Student: The target is an Hsp20/alpha crystallin family protein from Euryarchaeota.

Target sequence: MIRRYYIITRDANHSFKENYWHINYCSCNNVEPLTEFNETKESLIATLDMPCVEKEKIEVTSEEKFIRVFAPTTKGFCFKRDINLPFSTYPEKVHATFKKGILVIEIPKKIKHFKVEIK

Starting minibinder: SMRRIAQRMLRYIARNYDDDESSFVMLLLSIIAQAIQKSPPKESLEELIDKVLEKHAPPEKREKYRKILMEALKEVQ

Folding the sequences together gives this model.
Amino acid sequence: MIRRYYIITRDANHSFKENYWHINYCSCNNVEPLTEFNETKESLIATLDMPCVEKEKIEVTSEEKFIRVFAPTTKGFCFKRDINLPFSTYPEKVHATFKKGILVIEIPKKIKHFKVEIK
Amino acid sequence: SMRRIAQRMLRYIARNYDDDESSFVMLLLSIIAQAIQKSPPKESLEELIDKVLEKHAPPEKREKYRKILMEALKEVQ
């Protein structure tokens, strides 16, 4: 999906704030970033190639089984990638670094160990 | 596959170039890879490159960008 947002309204009161969200749009040509996955016993590592992106404009959100990546480029395209995880993660422990147009996301797997007591 | 070649080209350009124009060339490769994924093309990668350059590159820069892309294509095959 490609979407651009334009900001048309000034922030004033409740009515203008609601209009601000509805009028604000960005028309963007969505591009899915080239993505590689590397799975270890403890983690899934996702590597996304996102050229023409400013680090501070990258949005990565995580849920227990879901990661969303969104990043506008400086060239009128937007990178968007949704990742459905085949395992549960700890969303607060998902870690991302961005360098030279490459985003690396480390997604830890939930690991449970129970010591069974023999009676 | 043609997507894997496009990704290798992108990584080659990232390693060997360090300017804003090369970043845009890398973005064009991402666009090509998405086009391949959506509809397996009958065209060669070279033909897809020419189509993307015609659509998205400024006319005065198309030859320069094409040279970078063809260099990368040669190096990763």
């Amino acid at each position: 999906m490609i979407r651009r947002y334009y900001i048309i309204t000034r922030d004033a009161n409740h009515s203008f704030k609601e209009n601000y969200w509805h009028i604000n749009y960005c028309s963007c040509n969505n591009v899915e970033p080239l993505t590689e996955f590397n799975e270890t016993k403890e983690s899934l590592i996702a590597t996304l190639d996102m050229p023409c992106v400013e680090k501070e404009k990258i949005e990565v959100t995580s849920e227990e089984k879901f990661i969303r990546v969104f990043a506008p480029t400086t060239k009128g395209f937007c990178f968007k990638r949704d990742i459905n995880l085949p395992f549960s993660t700890y969303p607060e422990k998902v870690h991302a670094t961005f360098k030279k147009g490459i985003l690396v996301i480390e997604i830890p797997k939930k690991i449970k160990h129970f010591k069974v007591e023999i009676k | 596959s043609m997507r894997r070649i496009a990704q290798r080209m992108l990584r080659y350009i990232a390693r060997n170039y360090d300017d804003d124009e090369s970043s845009f060339v890398m973005l064009l490769l991402s666009i090509i890879a998405q086009a391949i994924q959506k509809s397996p093309p009958k065209e060669s990668l070279e033909e897809l490159i020419d189509k993307v350059l015609e659509k998205h590159a400024p006319p005065e820069k198309r030859e320069k960008y094409r040279k970078i892309l063809m260099e990368a294509l040669k190096e990763v095959q």

All structures and binding outcomes here are computed, not measured.

Does M26S+L27R make a better or a worse binder?

Tutor: A far worse one, by prediction. The binder's Met26 rests on target Pro51, and its Leu27 against target Cys52, Lys75 and Phe79. The variant has no reliable placement, plausibly because arginine brings charge into a greasy patch.

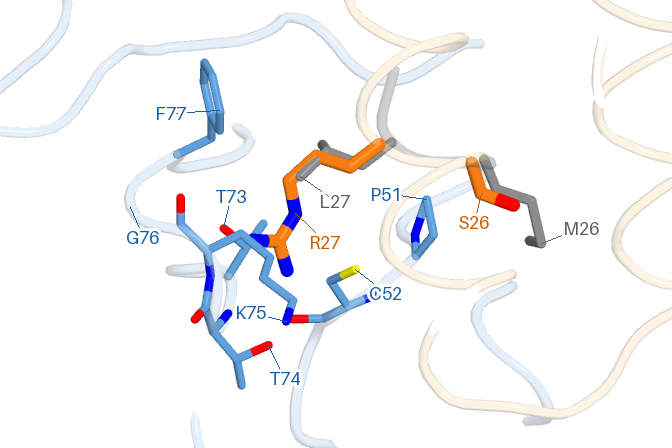
M26S+L27R overlaid near target Pro51, Cys52 and Lys75, with old side chains gray, new ones orange and target residues blue. Here and below, any dashes link polar atoms that lie close in one sampled model; the text follows the consensus of the predictions, so the two can differ.

Student: What's the binding verdict on R11I+I31G?

Tutor: Unfavorable: weaker predicted binding. The binder shifts, trading Arg11's salt bridges to target Glu36 and Asp49 for packing against Leu34, Asp49 and Pro51. Its Gly31 also loses isoleucine's contact with target Phe77, so either swap could be responsible.

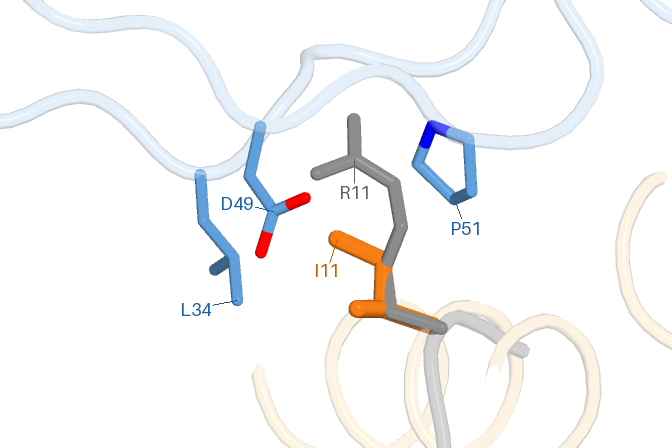
R11I beside target Leu34, Asp49 and Pro51.

Student: After Q7N+R11D, does it bind more or less avidly?

Tutor: Much less avidly, the model suggests. Binder Gln7 lies against target Leu34, and Arg11 pairs with the two acids. Aspartate probably repels them, and no convincing complex emerges.

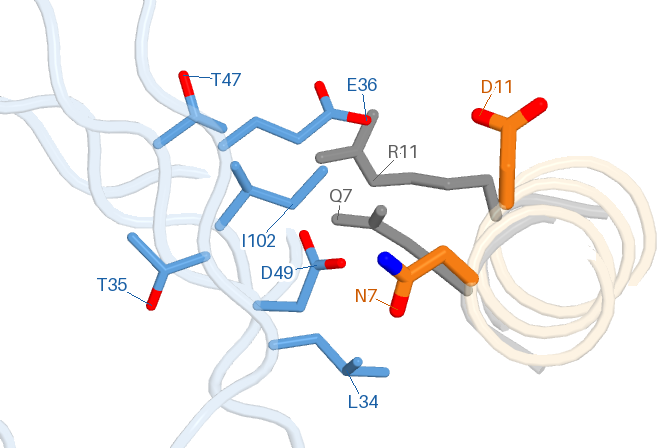
Q7N+R11D overlaid near target Leu34, Glu36 and Asp49.

Student: Is the binder better or worse with R3Y+M26S?

Tutor: Better, as modelled, so this becomes the parent sequence. Where binder Arg3 only grazes target Leu34, tyrosine packs against it and hydrogen-bonds to Thr35's backbone. Binder Ser26 keeps the contact with target Pro51, which points to L27R as the first step's problem.

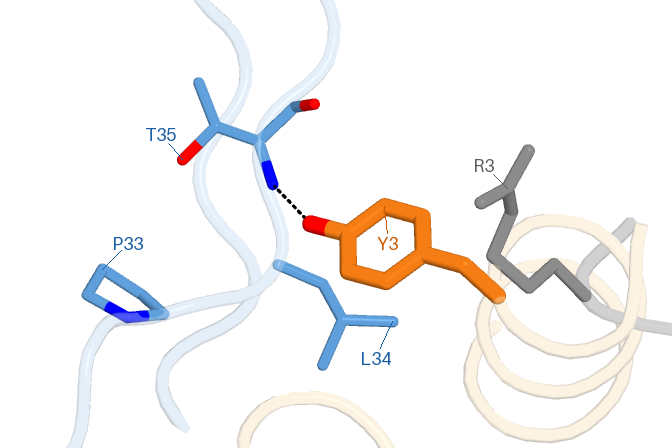
R3Y beside target Pro33, Leu34 and Thr35.

Student: What's the verdict on R11Q+L27R?

Tutor: Much weaker predicted binding, with no dependable pose. Glutamine removes the charge facing target Glu36 and Asp49, while arginine again replaces the leucine nestled against target Cys52 and Phe79.

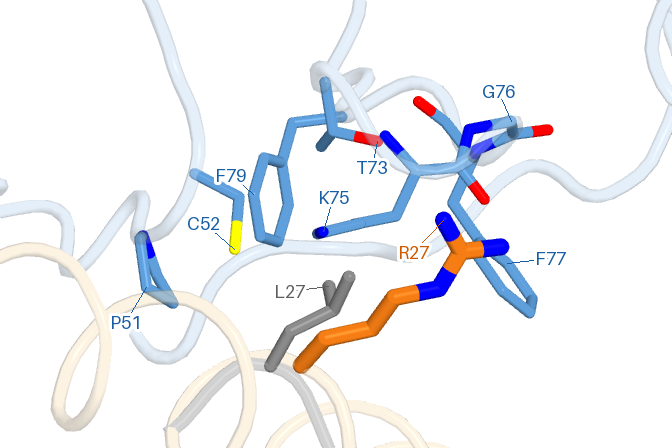
L27R overlaid near target Cys52, Lys75 and Phe79.

Student: Does S30W+I31W tighten or loosen binding?

Tutor: It is expected to loosen it greatly. Binder Ser30 and Ile31 sit against target Phe79 and Phe77, respectively. Two tryptophans probably overfill that space, leaving the placement uncertain.

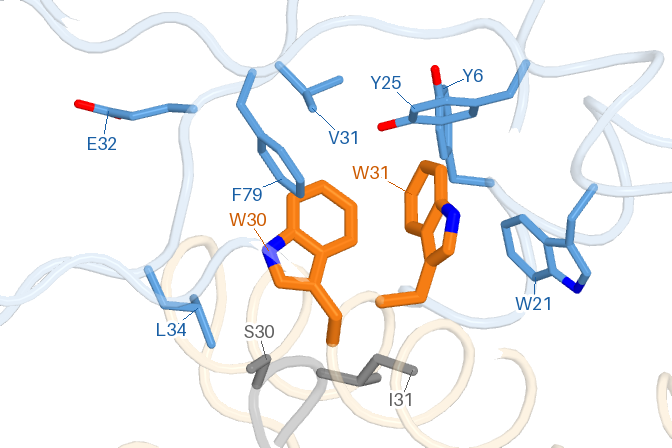
S30W+I31W with target Val31, Leu34 and Phe79.

Student: Would R11L+L29V make a better or a worse binder?

Tutor: Far worse, in the prediction. In an altered pose, binder Leu11 meets target Leu34, Asp49 and Pro51, but grease apparently cannot replace the salt bridges. Binder Val29 also loses leucine's faint touch on target Leu34.

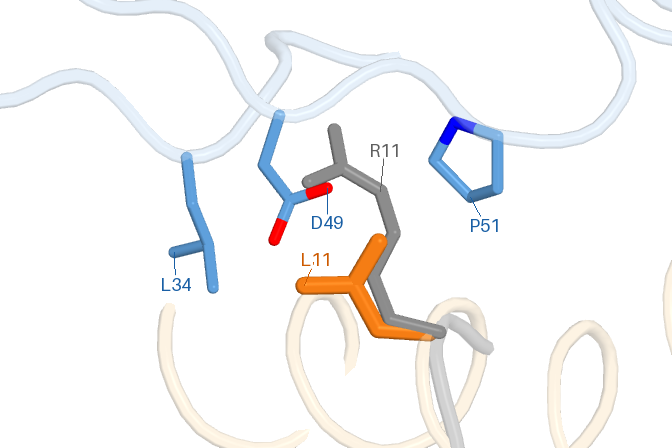
R11L beside target Leu34, Asp49 and Pro51.

Student: How does binding fare with A14E+S23F?

Tutor: It is computed to be far weaker, without a trustworthy pose. Binder Ala14 has no lasting target contact, and Ser23 only skims target Pro51 and Cys52. Phenylalanine might crowd that loop, but the contacts don't settle it.

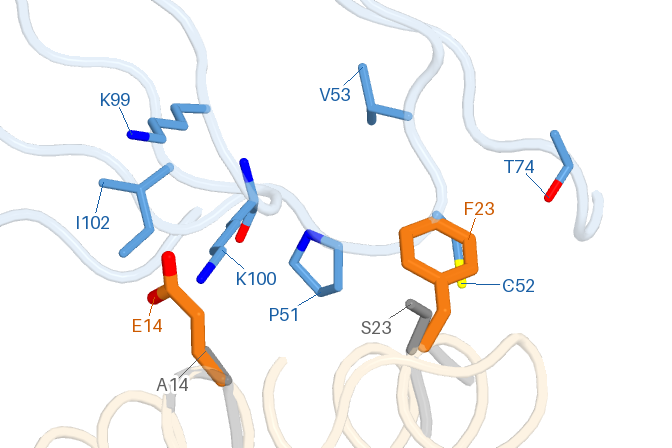
A14E+S23F overlaid near target Pro51, Cys52 and Lys100.

Student: After S23L+S30I, is binding more or less avid?

Tutor: Far less, the model suggests, and the binder's position is unresolved. Both serines give way to larger side chains, near target Pro51 and Phe79 respectively, where room may be short.

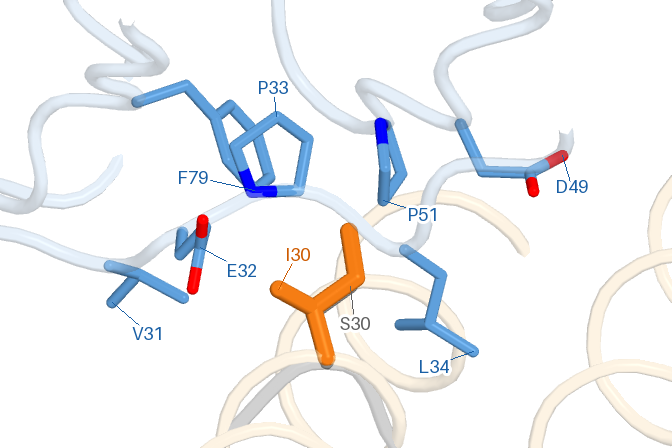
S30I overlaid near target Val31, Leu34 and Phe79.

Student: Does Q37R+H56Y help or hurt?

Tutor: It helps predicted binding, and both swaps enter the parent sequence. Binder Gln37 hardly reaches target Glu32, whereas arginine forms a salt bridge with it, despite target Arg81 nearby. Binder Gln34 now packs against Glu32 too, and Tyr56 keeps histidine's contact with target Phe77. Neither swap is tested alone.

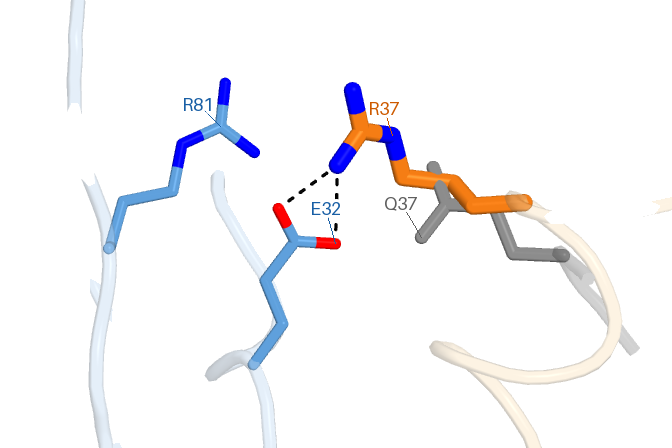
Q37R beside target Glu32 and Arg81.

Student: What's the binding verdict on S26L+Q34M?

Tutor: Strongly unfavorable, as modelled, with no settled pose. Binder Ser26 touches target Pro51, and Gln34 hydrogen-bonds to target Glu32's backbone. Methionine lacks glutamine's amide, a likely cost, though leucine may also fit poorly.

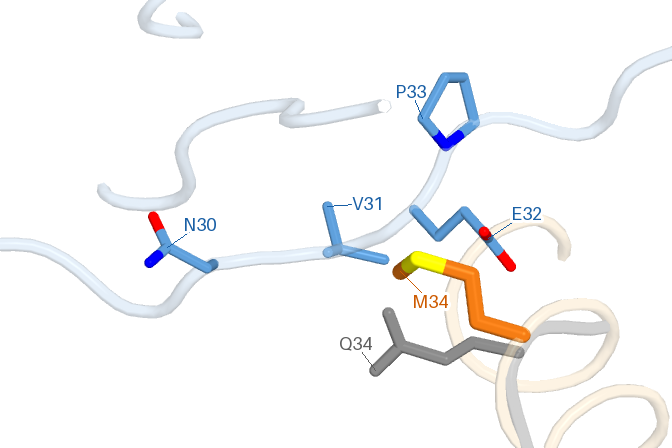
Q34M overlaid near target Asn30, Val31 and Glu32.

Student: With S23M+I31L, is the grip tighter or looser?

Tutor: Looser, by prediction. Binder Met23 gains packing on target Pro51, and Leu31 keeps isoleucine's contacts with target Val31 and Phe77. Binder Arg37 loses its packing against target Glu32, but that is only a partial explanation.

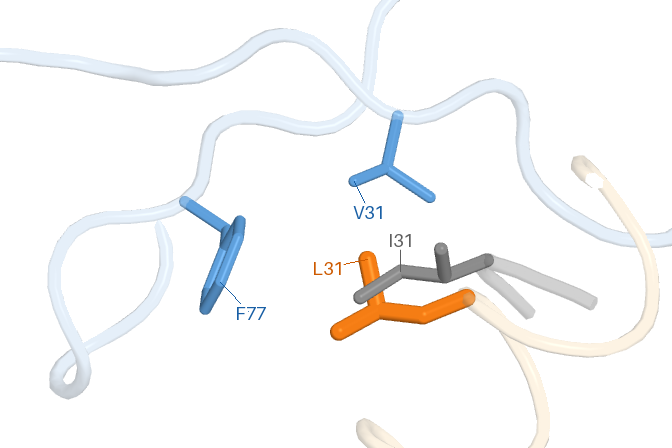
I31L beside target Val31 and Phe77.

Student: Is L10V+S26R a better or a worse binder?

Tutor: A better one in the model, and the new parent sequence. Binder Arg26 keeps target Pro51 and takes over the salt bridge to Asp49 from binder Arg11. Binder Val10 retains target Asp49 and adds Leu34. Elsewhere on the binder, Gln7 replaces Tyr3 in bonding to target Thr35's backbone, Gln34 bonds to target Asn30's backbone, and Ser30 eases off target Phe79. The gain may come from this whole rearrangement.

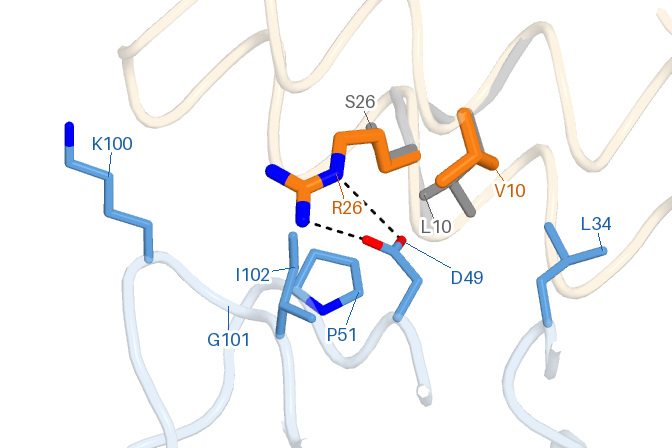
L10V+S26R beside target Leu34, Asp49 and Pro51.

Student: What's the verdict on S23T+R26G?

Tutor: Unfavorable: weaker computed binding. Binder Thr23, like serine, only brushes target Pro51 and Cys52. Glycine gives up the bridge to target Asp49 and most contact with Pro51. Binder Arg11 reclaims that bridge, apparently without making up the loss.

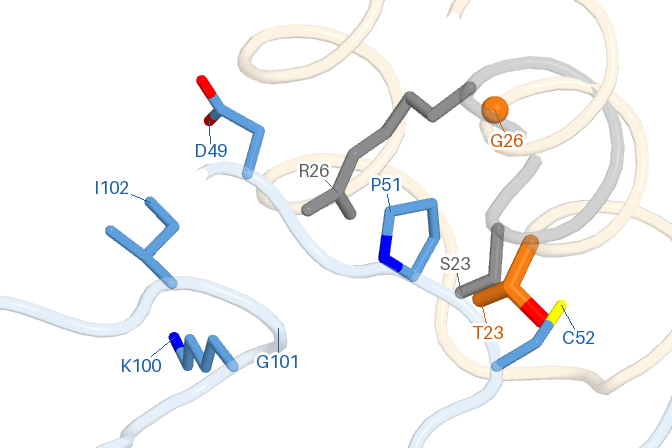
S23T+R26G beside target Asp49, Pro51 and Cys52.

Student: After L27Q+S30Q, does it bind more or less avidly?

Tutor: Much less, by prediction, and no clear pose is found. Binder Leu27 fits against target Cys52, Lys75, Phe77 and Phe79, a patch that probably disfavors polar glutamine. The second glutamine may crowd the target residues that binder Ser30 lightly touches.

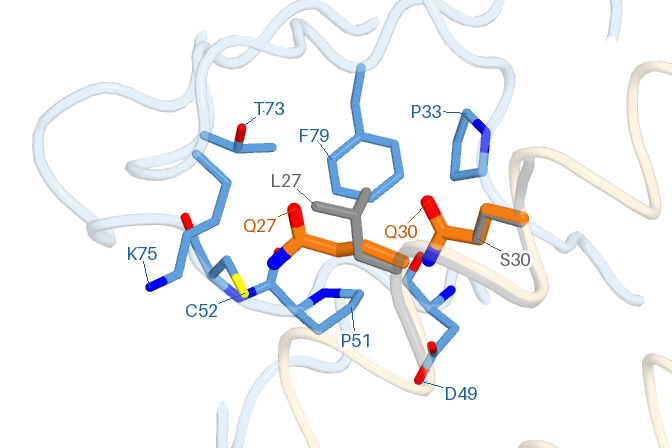
L27Q+S30Q overlaid near target Cys52, Lys75 and Phe79.

Student: Does V10N+R26Y improve or worsen the binder?

Tutor: It worsens it sharply in the model, which cannot place it reliably. Asparagine puts a polar group where binder Val10 meets target Leu34, and tyrosine cannot form the salt bridge to target Asp49. Both could matter.

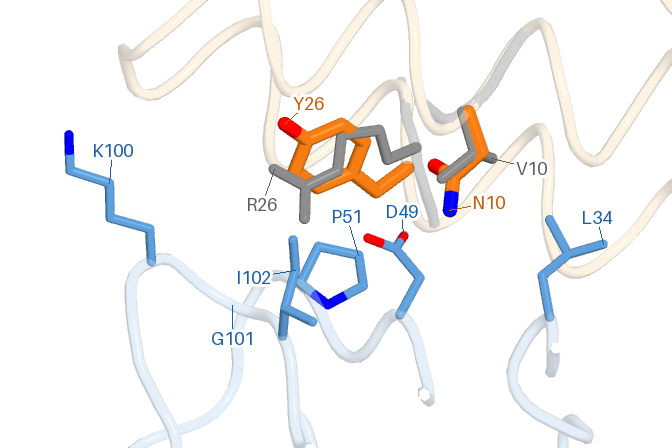
V10N+R26Y overlaid near target Leu34, Asp49 and Pro51.

Student: How does binding fare with V10A+R11K?

Tutor: It is predicted to strengthen, making this the parent sequence. Binder Ala10 touches target Leu34 and Asp49 more lightly than valine, Lys11 keeps the salt bridge to target Glu36, and Tyr3 regains its bond to target Thr35's backbone. Smaller side chains may let the first helix settle better.

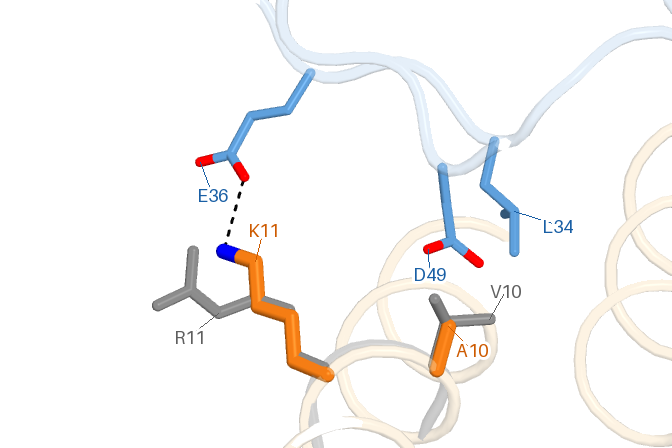
V10A+R11K beside target Leu34, Glu36 and Asp49.

Student: Is binding more or less avid after L27N+S30T?

Tutor: Far less, as computed, with no credible pose. A polar residue again replaces binder Leu27 against target Phe77 and Phe79. That is the likelier cause, though threonine also adds bulk at binder position 30.

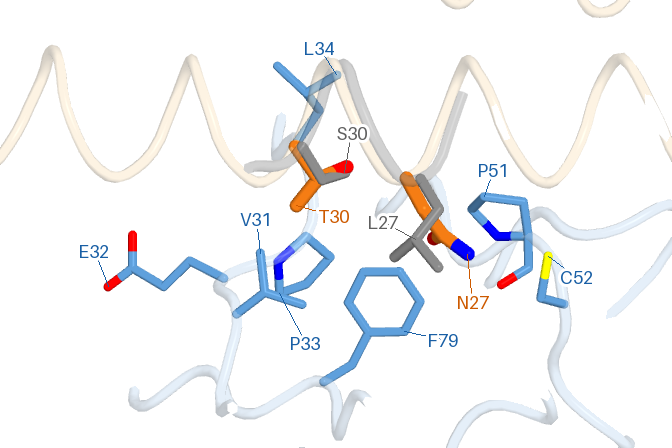
L27N+S30T overlaid near target Pro51, Cys52 and Phe79.

Student: Does Q7K+S30A make it better or worse?

Tutor: Neither; predicted binding stays comparable, and the parent sequence stands. Binder Lys7 keeps the bond to target Thr35's backbone and adds packing on Leu34 and Glu36, without evident benefit. Binder Ala30, like serine, makes only glancing contacts.

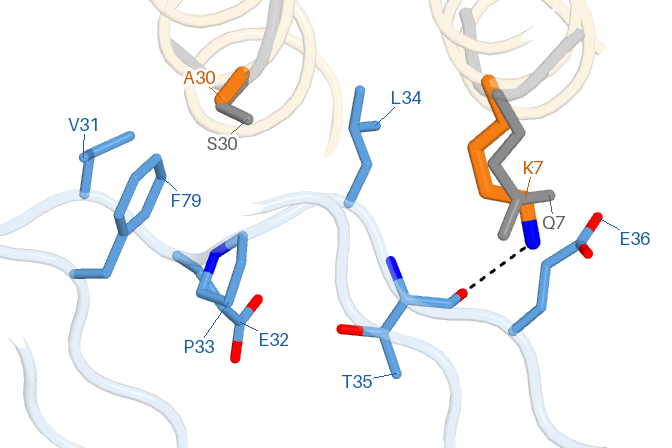
Q7K+S30A beside target Leu34, Thr35, Glu36 and Phe79.

Student: Which design is best overall?

Tutor: The one carrying R3Y+L10A+R11K+M26R+Q37R+H56Y relative to the start. It is predicted to bind far better, with a confidently modelled interface.

Final sequence: SMYRIAQRMAKYIARNYDDDESSFVRLLLSIIAQAIRKSPPKESLEELIDKVLEKYAPPEKREKYRKILMEALKEVQ

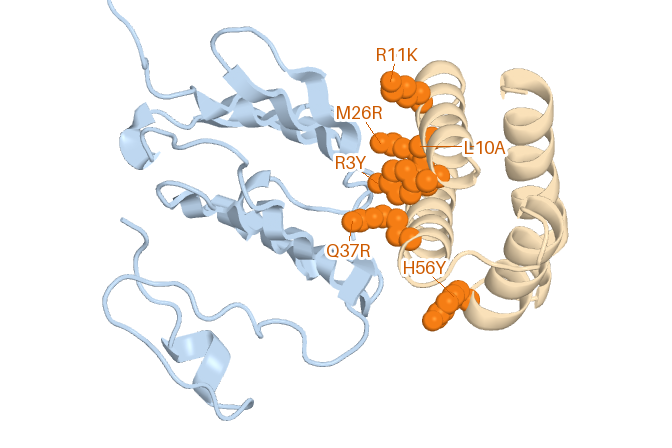
The final complex, with the target pale blue, the binder pale orange and side chains that differ from the start as orange spheres.

Student: What does this target want from a binder?

Tutor: The predictions favor a hydrophobic center: binder Leu27 against target Cys52, Lys75, Phe77 and Phe79, supported by binder Ile31 and Tyr56 on Phe77 and binder Phe24 on Lys75. Binder Tyr3 and Ala33 cover target Leu34.

Around that, they favor positive side chains, with binder Lys11, Arg26 and Arg37 pairing with target Glu36, Asp49 and Glu32, respectively. The target's backbone also offers hydrogen bonds, at Thr35 for binder Tyr3 and Gln7, and at Asn30 and Glu32 for binder Gln34. Small residues suit binder positions 10, 23 and 30.

Because the swaps come in pairs, individual blame is inferred. Still, the predictions argue against giving the binder a polar or charged residue at 27, a neutral or acidic one at 11, glycine at 26 or 31, or added bulk at 23 and 30.